The target was the bacterial large ribosomal subunit protein uL22: MISKAVSKYVRRTPRKVNHVLRTIRGKNVDYAFMLLKTLKQASKDDVSKTLKSAVSNAFEKGFTDSQRIFISQAYSTEGPILKRFKPRAMGRATRRLKRLSHITIILEEKIV

The starting design was an antibody Fv with a heavy and a light chain: VH: QVQLQQSGPELVKPGASVKMSCKASGYFFMFLILGWVKQRTGQGLEWIGEIHFFKDKTYYNEKFKDKATLTADKSSNTAYMQLSSLTSEDSAVYFCARIVTRGGTTLFYWGQGTTVTVSS VL: DIELTQSPASLSASVGETVTITCRASGNINGYLAWYQQKQGKSPQLLVYKASTLADGVPSRFSGSGSGTQYSLKINSLQPEDFGSYYCQHSDSKRPYTFGGGTKLEIK

Here is the predicted structure of the unmutated complex.
């Protein structure tokens, strides 16, 4: 592991985020950014932000050969649940649950 | 494989300016770092400076900060170096290089060079 | 800034000979030294990094060694394609990056 980044409290469900994370897992970071640019899912922006942070952390540690940097782990975990209310007729309201996510991206350097 | 293609040779007059280019190809490079190195005939290698595409940041060797200006076009993965107020001492081959740090070691991967000849 | 002093500045040798080129640093560089080969009219190519690790595709007749302030590049059994100039580089992450003055290896 050369770097790690975590984006907490992402306003996407873990399932939606993991769908995007699967497309970039194991990929080189340059290629992963190219893939993310082509995706239509809204979660791509949150994943792209987390990946940029992980690469920036690698650069600060002196790992700048992006062709040898790959995404070794990419996963989302369940964050807190936000409680929302949907207005209803006759002054009643119902609770809605909005699941948040934590995105974790871990980078490694390929030797060879 | 990253390939660096530098612009062709330049013949220029003293006091003029010259702008040369270095294009990286072979893959998409958001995180590209391109540097420039001077080699006069029969002389060693001098690092001029480098530009980091990711953070849009430029670093210069103090010896060259009033001589060289480094810019880049991220959309084309192309770096530029402009040399100003040219003299015969600026006649040299100028290499562009991809600069990478790998396992704590900083390494240079070189383009073919651009020859600049300053003559009156 | 770390200064690198290469010796010799030039060297004549025959095909089949073994030669050694040295690079002396003005301070301890902890093995962060790279070697480049530049054939006449060409760009430099990486040979060795971290003092002793061969770059991909470099023949085993090349070897690097050294520690602290003293480093060497050894070429066993010279081949015709080995003639050219050799440069050492202080290769840690600190700017400005510096190179040795070079060693020109010529055919005798």
């Amino acid at each position: 592991m050369i770097s790690k980044a975590v984006s907490k409290y992402v306003r996407r469900t873990p399932r939606k985020v993991n769908h995007v994370l699967r497309t970039i897992r194991g990929k080189n970071v340059d290629y992963a950014f190219m893939l993310l640019k082509t995706l239509k899912q809204a979660s791509k922006d949150d994943v792209s932000k987390t990946l940029k942070s992980a690469v920036s952390n690698a650069f600060e540690k002196g790992f700048t050969d992006s062709q040898r940097i790959f995404i070794s782990q990419a996963y989302s975990t369940e964050g807190p649940i936000l409680k929302r209310f949907k207005p209803r007729a006759m002054g009643r309201a119902t609770r809605r649950l909005k699941r948040l996510s934590h995105i974790t991206i871990i980078l490694e350097e390929k030797i060879v | 494989q990253v390939q660096l293609q530098q612009s062709g040779p330049e013949l220029v007059k003293p006091g003029a300016s010259v702008k040369m280019s270095c294009k990286a190809s072979g893959y998409f490079f958001m995180f590209l770092i391109l540097g420039w190195v001077k080699q006069r005939t029969g002389q060693g290698l001098e690092w001029i400076g480098e530009i980091h595409f990711f953070k849009d940041k430029t670093y210069y060797n103090e010896k060259f900060k009033d001589k060289a200006t480094l810019t880049a076009d991220k959309s084309s993965n192309t770096a530029y170096m402009q040399l100003s107020s040219l003299t015969s001492e600026d006649s040299a081959v100028y290499f562009c290089a991809r600069i990478v740090t790998r396992g704590g070691t900083t390494l240079f991967y070189w383009g073919q060079g651009t020859t600049v000849t300053v003559s009156s | 800034d770390i200064e690198l002093t290469q010796s010799p500045a030039s060297l004549s040798a025959s095909v089949g000979e073994t030669v050694t080129i040295t690079c002396r640093a003005s301070g301890n560089i902890n093995g962060y030294l790279a070697w480049y080969q530049q054939k006449q009219g060409k760009s430099p190519q990486l040979l060795v990094y971290k003092a002793s690790t061969l770059a991909d595709g470099v023949p085993s007749r090349f070897s690097g060694s050294g520690s602290g302030t003293q480093y060497s590049l050894k070429i066993n059994s010279l081949q015709p394609e080995d003639f050219g100039s050799y440069y050492c580089q202080h290769s840690d992450s600190k700017r400005p990056y510096t190179f040795g003055g070079g060693t020109k290896l010529e055919i005798k």

The site combined a helical face of the target, including F33, K52, V55, S56, F59 and E60, with the loop running from G62 to R68 and the strand residue E109. Residues are numbered sequentially along each chain, not by an antibody scheme, and binder residues are marked heavy or light. Nothing was measured in a laboratory: a model predicted the structures, and its rating of each interface decided the outcome. Every candidate was built on the best design so far, the incumbent, and compared with it.

The first candidate combined heavy F54->D + T101->N. Heavy F54 had rested against target K52 and S56, while heavy T101 had touched target G62 and hydrogen-bonded, backbone to backbone, with T64 and D65. The pair came out far behind in the prediction. The model could not place this antibody reliably, so there were no new contacts to inspect, and neither mutation could be blamed individually.

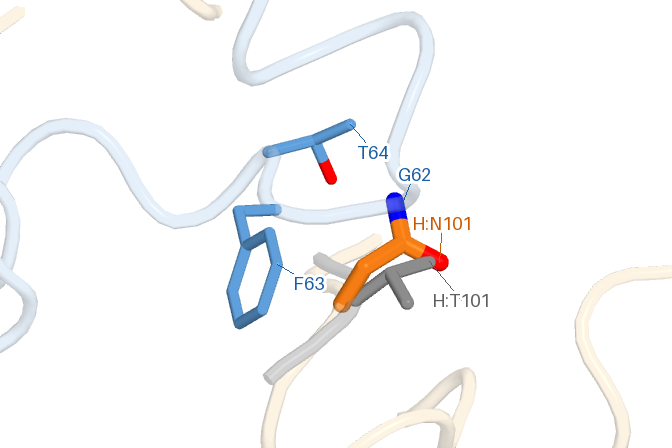
Heavy T101->N is overlaid on the earlier pose near target G62, F63 and T64, with the old side chain gray, the new one orange and target residues blue. In every panel, a dashed line is a polar contact in that particular model; some don't hold up in repeat predictions, and the text doesn't count them.

Next came heavy T101->N alone, at the residue whose backbone paired with the target loop. Predicted affinity fell sharply, again without a dependable pose. This mutation was therefore damaging by itself, which left the effect of aspartate at heavy 54 unknown. Asparagine may have fitted poorly where the two backbones approached so closely.

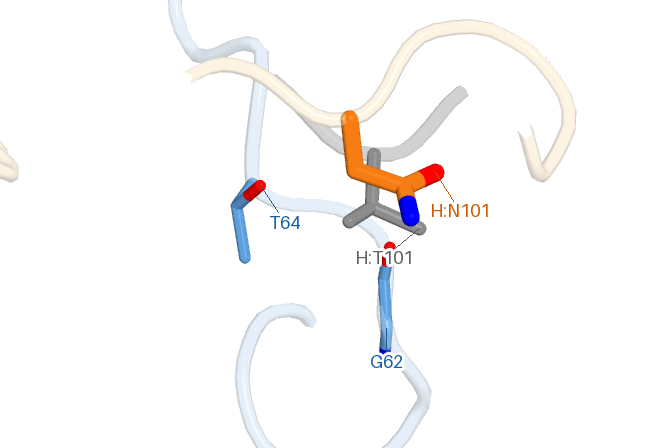
Heavy T101->N is shown beside target G62 and T64.

Heavy F28->K replaced a CDR-H1 ring that had leaned on target M34. The candidate underperformed in silico. The lysine only grazed target D30, although heavy T101 picked up some packing against target T64. A positive charge near an aspartate does not guarantee a salt bridge, and this lysine apparently offered too little in exchange for the ring.

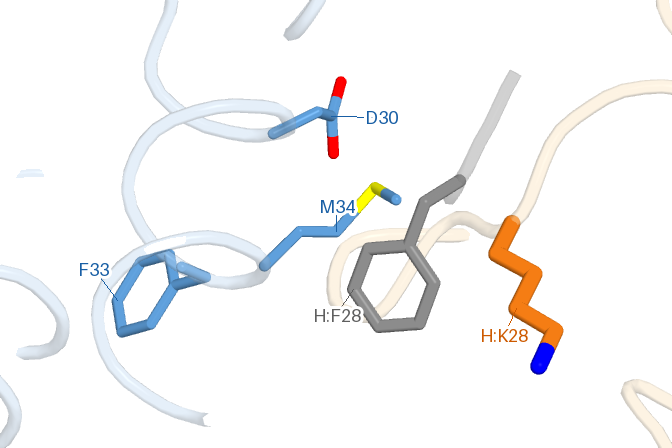
Heavy F28->K is shown with target D30, F33 and M34.

Heavy T101->G + light S93->Y altered both CDR3 loops. The threonine had lain against target G62, whereas the serine had made no lasting contact. This candidate outperformed the starting design in silico and became the incumbent. Glycine kept the backbone hydrogen bonds to target T64 and D65, and the tyrosine settled against target K61 and G62. Removing a side chain may have eased the backbone pairing while the ring added buried surface, but the two contributions were not separated.

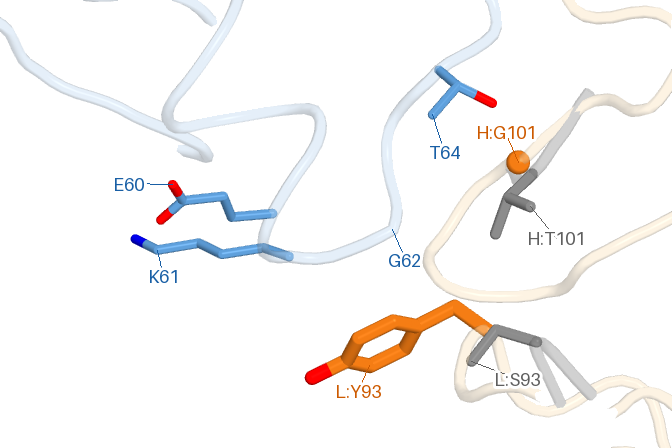
Heavy T101->G + light S93->Y appear with target E60, K61, G62 and T64.

In heavy F29->L + F54->L, two phenylalanines became leucines. In the incumbent, heavy F29 had no stable partner on the target, and heavy F54 lay across target K52, V55 and S56. The result was expected to be a weaker binder. Heavy L54 reached the same residues, heavy L29 stayed out of contact, and heavy K55 now touched target K52. Leucine may have covered the helix less fully than a flat ring, though an indirect effect on CDR-H1 was also possible.

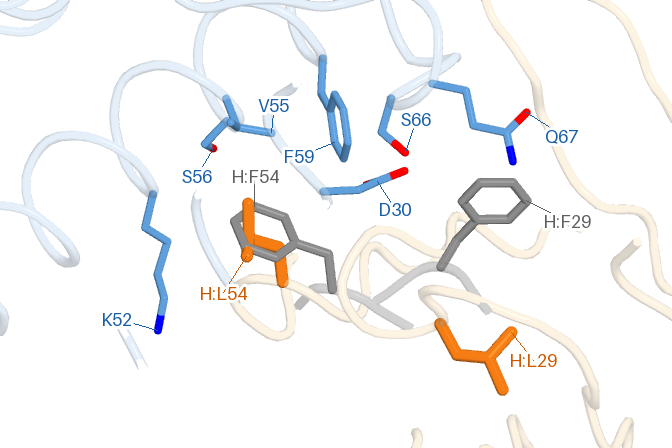
Heavy F29->L + F54->L are drawn among target D30, K52, V55, S56, F59, S66 and Q67.

Heavy H52->F + V100->Y changed a CDR-H2 histidine that had brushed target F59 and a CDR-H3 valine that had sat against target D65. Together they were predicted to be very harmful, and no trustworthy arrangement of the complex emerged. Both replacements were bulkier, so crowding at either position was a plausible cause.

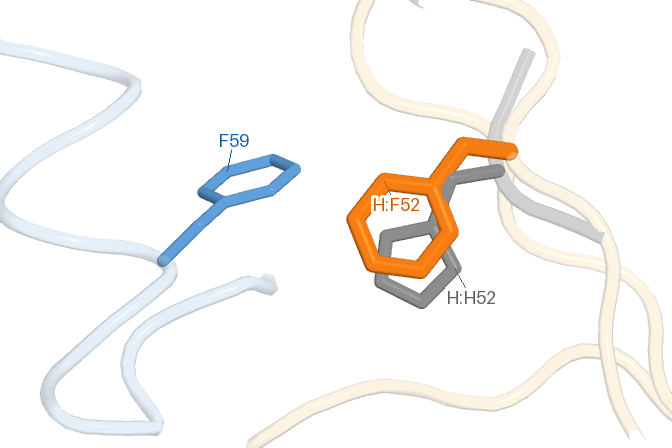
Heavy H52->F is superimposed on the earlier pose beside target F59.

The next candidate carried heavy F31->I + R102->E. Heavy F31 had nestled among target V29, D30, F33, V55, F59 and S66. Heavy R102 had formed a salt bridge with target D65 while lying near the like-charged R68. Predicted affinity dropped steeply, and the antibody's placement became uncertain. Isoleucine might have underfilled the largely hydrophobic pocket, or glutamate might have been repelled by target D65.

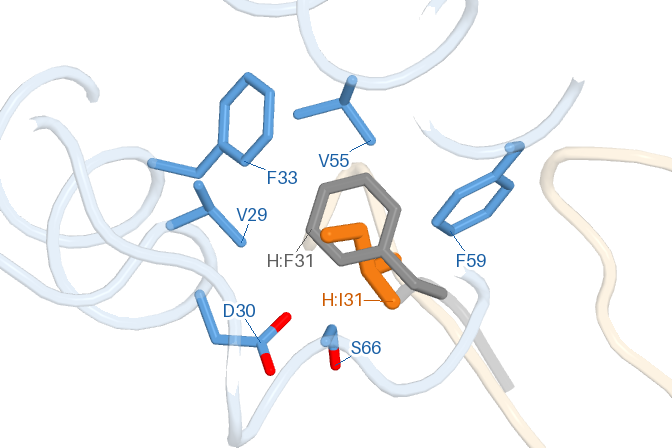
Heavy F31->I is shown amid target V29, D30, F33, V55, F59 and S66.

Heavy F28->N + K55->L involved two residues that had little contact in the incumbent: the phenylalanine no longer touched the target consistently, and the lysine just reached target S56. The candidate came out ahead in the prediction, and both mutations were carried forward. The leucine lay against target S56 and F59, while the asparagine skimmed target D30. Hydrophobic contact with target F59 offered an attractive explanation, although neither mutation was tested alone.

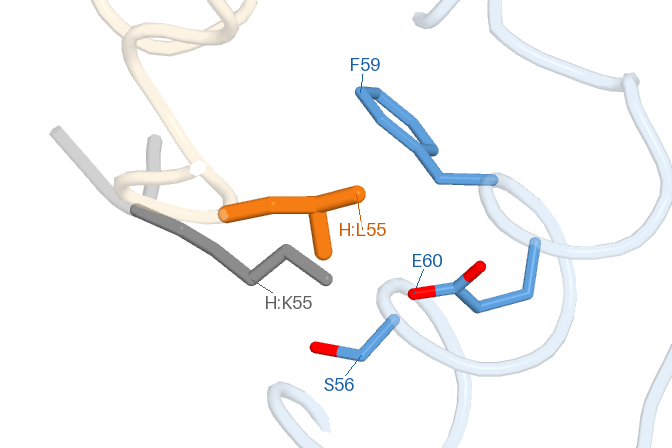
Heavy K55->L is shown next to target S56, F59 and E60.

Heavy G101->L + G103->L added side chains to two CDR-H3 residues that had bonded through their backbones, the first to target T64 and D65 and the second to target E109. This design underperformed badly in silico, and the model settled on no convincing complex. Leucine may have obstructed the close approach of the loops or disfavored a backbone shape that glycine adopts easily.

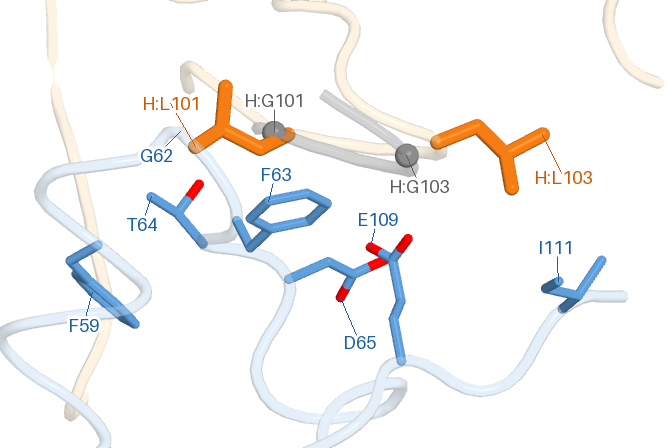
Heavy G101->L + G103->L are laid over the earlier pose near target F59, G62, F63, T64, D65, E109 and I111.

Heavy G101->V + light Y93->G revisited the glycine paired with the target loop and the tyrosine covering target K61 and G62. The candidate was expected to be a much weaker binder, and its contacts could not be read with confidence. It had lost the ring and regained a branched side chain, similar in shape to the original threonine, at heavy 101. Either change could have unsettled the hold on that loop.

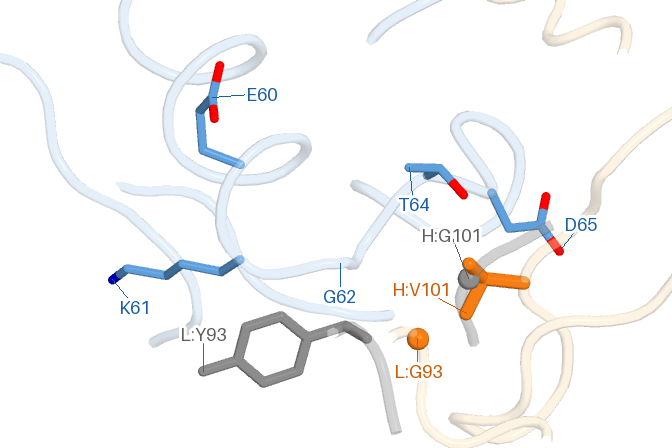
Heavy G101->V + light Y93->G appear with target E60, K61, G62, T64 and D65.

Heavy G103->N changed only the glycine whose backbone bonded to target E109. It was predicted to be harmless but brought no gain, so the incumbent stayed. Asparagine preserved that hydrogen bond, which needed no particular side chain. Glycine thus seemed dispensable here, hinting that the earlier double-leucine result owed more to heavy 101, though leucine and asparagine need not behave alike.

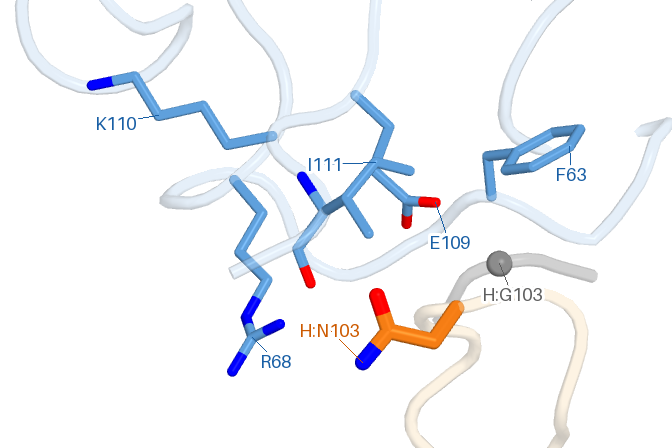
Heavy G103->N is drawn with target F63, R68, E109, K110 and I111.

Heavy I33->M exchanged a branched CDR-H1 side chain, in contact with target F59 and T64, for a longer and more flexible one. Predicted affinity fell. Methionine kept target T64 but lost F59, suggesting that isoleucine's compact shape suited the space better. Elsewhere heavy F54 reached target F33 and heavy R98 formed a salt bridge with target D65, but these gains did not compensate.

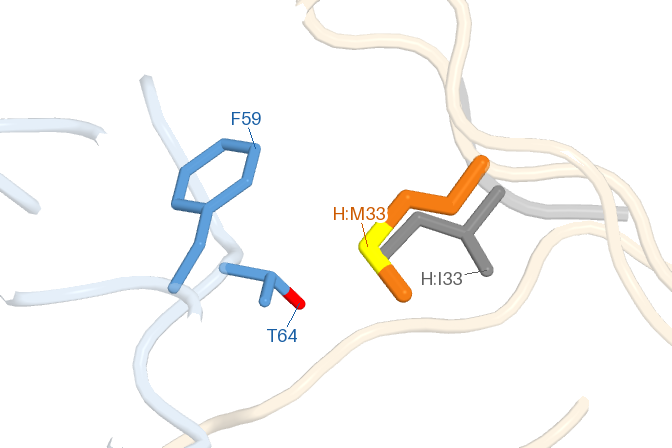
Heavy I33->M is shown with target F59 and T64.

Heavy F53->Q put a polar amide in place of a CDR-H2 ring that had made no persistent contact with the target. The mutation was predicted to be helpful, and this candidate became the incumbent. Glutamine did not engage the target either. However, heavy Y27 gained hydrogen bonds to target D65 and the S66 backbone, and heavy F54 met target F33, while heavy F31 lost target V55 and heavy I33 lost target F59. The benefit was presumably indirect, perhaps through a shift in how the neighboring loops sat.

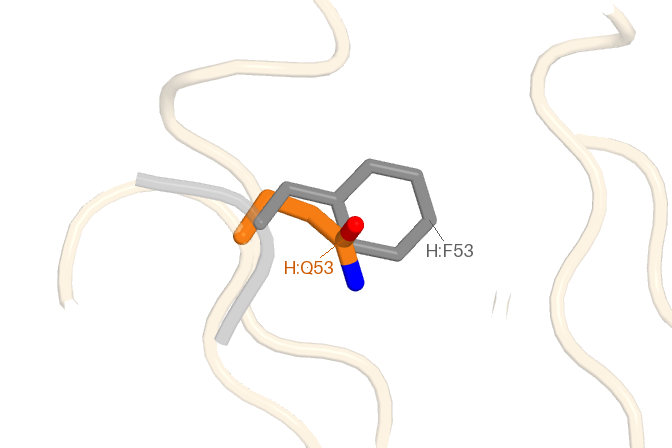
Heavy F53->Q is shown with no target residue near enough to draw.

Heavy L55->Y enlarged a side chain that by then spanned target S56, F59 and E60. The candidate finished far behind the incumbent in the prediction. Tyrosine retained only target F59, and the salt bridge between heavy K57 and target E60 disappeared. The rigid ring probably could not fit where leucine had, and may have disturbed its neighbor too.

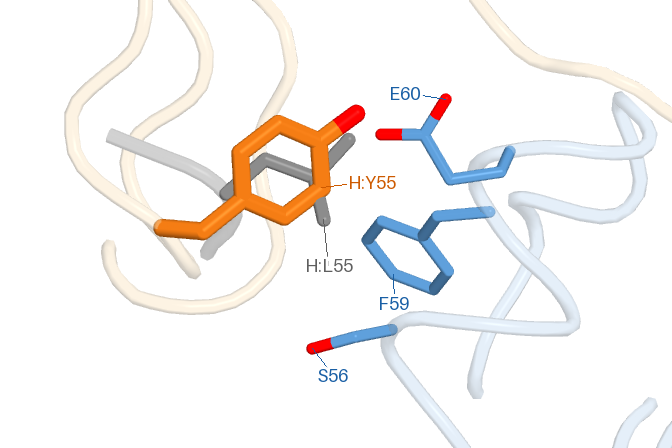
Heavy L55->Y is shown beside target S56, F59 and E60.

Heavy R102->N removed the charge that had paired with target D65 and sat close to target R68. Predicted affinity was essentially unchanged, and the mutation was not kept. Asparagine hydrogen-bonded to both residues and still lay against R68, while heavy R98 also lost its salt bridge to target D65. New hydrogen bonds and relief from repulsion may have balanced the lost ion pairs.

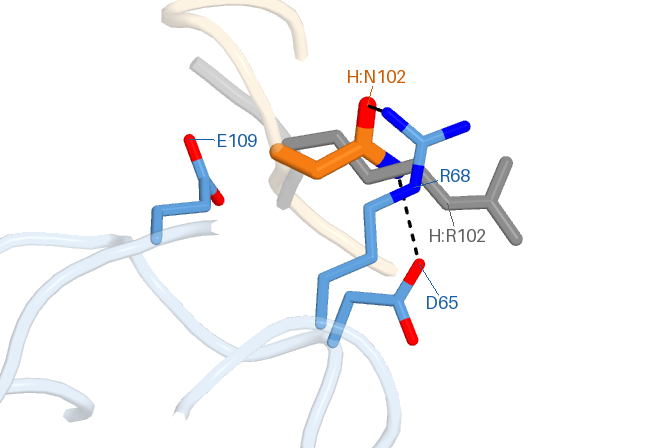
Heavy R102->N is drawn with target D65, R68 and E109.

Heavy I99->N replaced a hydrophobic CDR-H3 residue that had only a glancing contact with target T64. The candidate underperformed by a wide margin in silico. Asparagine made the same faint contact, so the local picture did not explain the drop. Farther away, heavy Y27 lost its hydrogen bonds to target D65 and the S66 backbone, and heavy R98 lost its salt bridge. The isoleucine may have supported the antibody's loops from within.

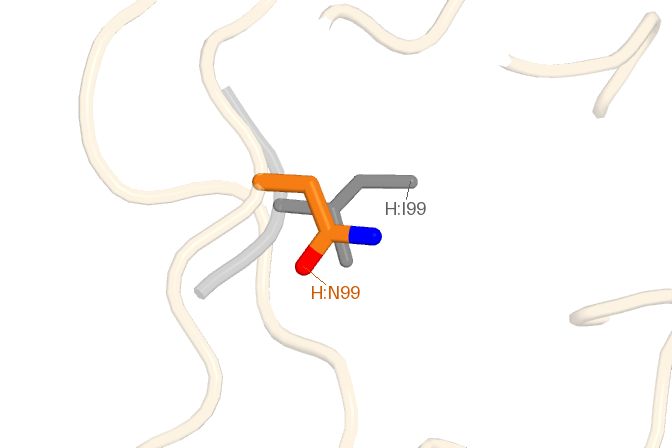
Heavy I99->N appears without target residues, none being close enough to draw.

The best design overall carried heavy F28->N + F53->Q + K55->L + T101->G together with light S93->Y. It had a confidently modelled interface and was expected to be a far stronger binder than the starting antibody.

Its sequence was: VH: QVQLQQSGPELVKPGASVKMSCKASGYNFMFLILGWVKQRTGQGLEWIGEIHQFLDKTYYNEKFKDKATLTADKSSNTAYMQLSSLTSEDSAVYFCARIVGRGGTTLFYWGQGTTVTVSS VL: DIELTQSPASLSASVGETVTITCRASGNINGYLAWYQQKQGKSPQLLVYKASTLADGVPSRFSGSGSGTQYSLKINSLQPEDFGSYYCQHSDYKRPYTFGGGTKLEIK

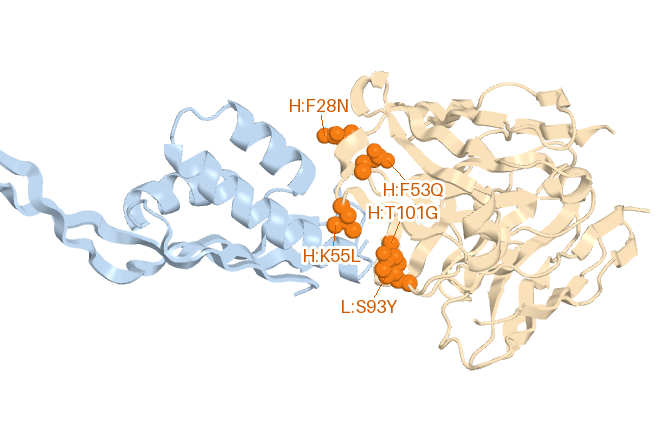
The whole final complex is shown with the target pale blue, the binder pale orange and the side chains that differ from the start as orange spheres.

On this target's helical face, the predictions favored hydrophobic side chains of well-matched shape. Phenylalanines at heavy 31 and 54 both met target F33 and F59, although their replacements were only tested alongside other mutations. Leucine at heavy 55 was much preferred to tyrosine, and its neighbor heavy K57 paired with target E60. Next to target T64, isoleucine at heavy 33 was preferred to methionine.

Along the target loop, the favored design paired a glycine at heavy 101 with the backbone of T64 and D65, laid light Y93 over K61 and G62, and offered hydrogen bonds from heavy Y27 to D65 and S66. Heavy 102 and 103 each accepted asparagine, and the salt bridges to target D65 appeared replaceable. Positions with little or no contact mattered too: glutamine was favored over phenylalanine at heavy 53, and isoleucine over asparagine at heavy 99. The predictions argued most directly against asparagine at heavy 99 or 101, tyrosine at heavy 55, methionine at heavy 33 and lysine at heavy 28. Less certainly, because the evidence came from paired mutations, they discouraged added bulk at heavy 52, 100 or 101, a negative charge at heavy 102, and loss of the ring at light 93.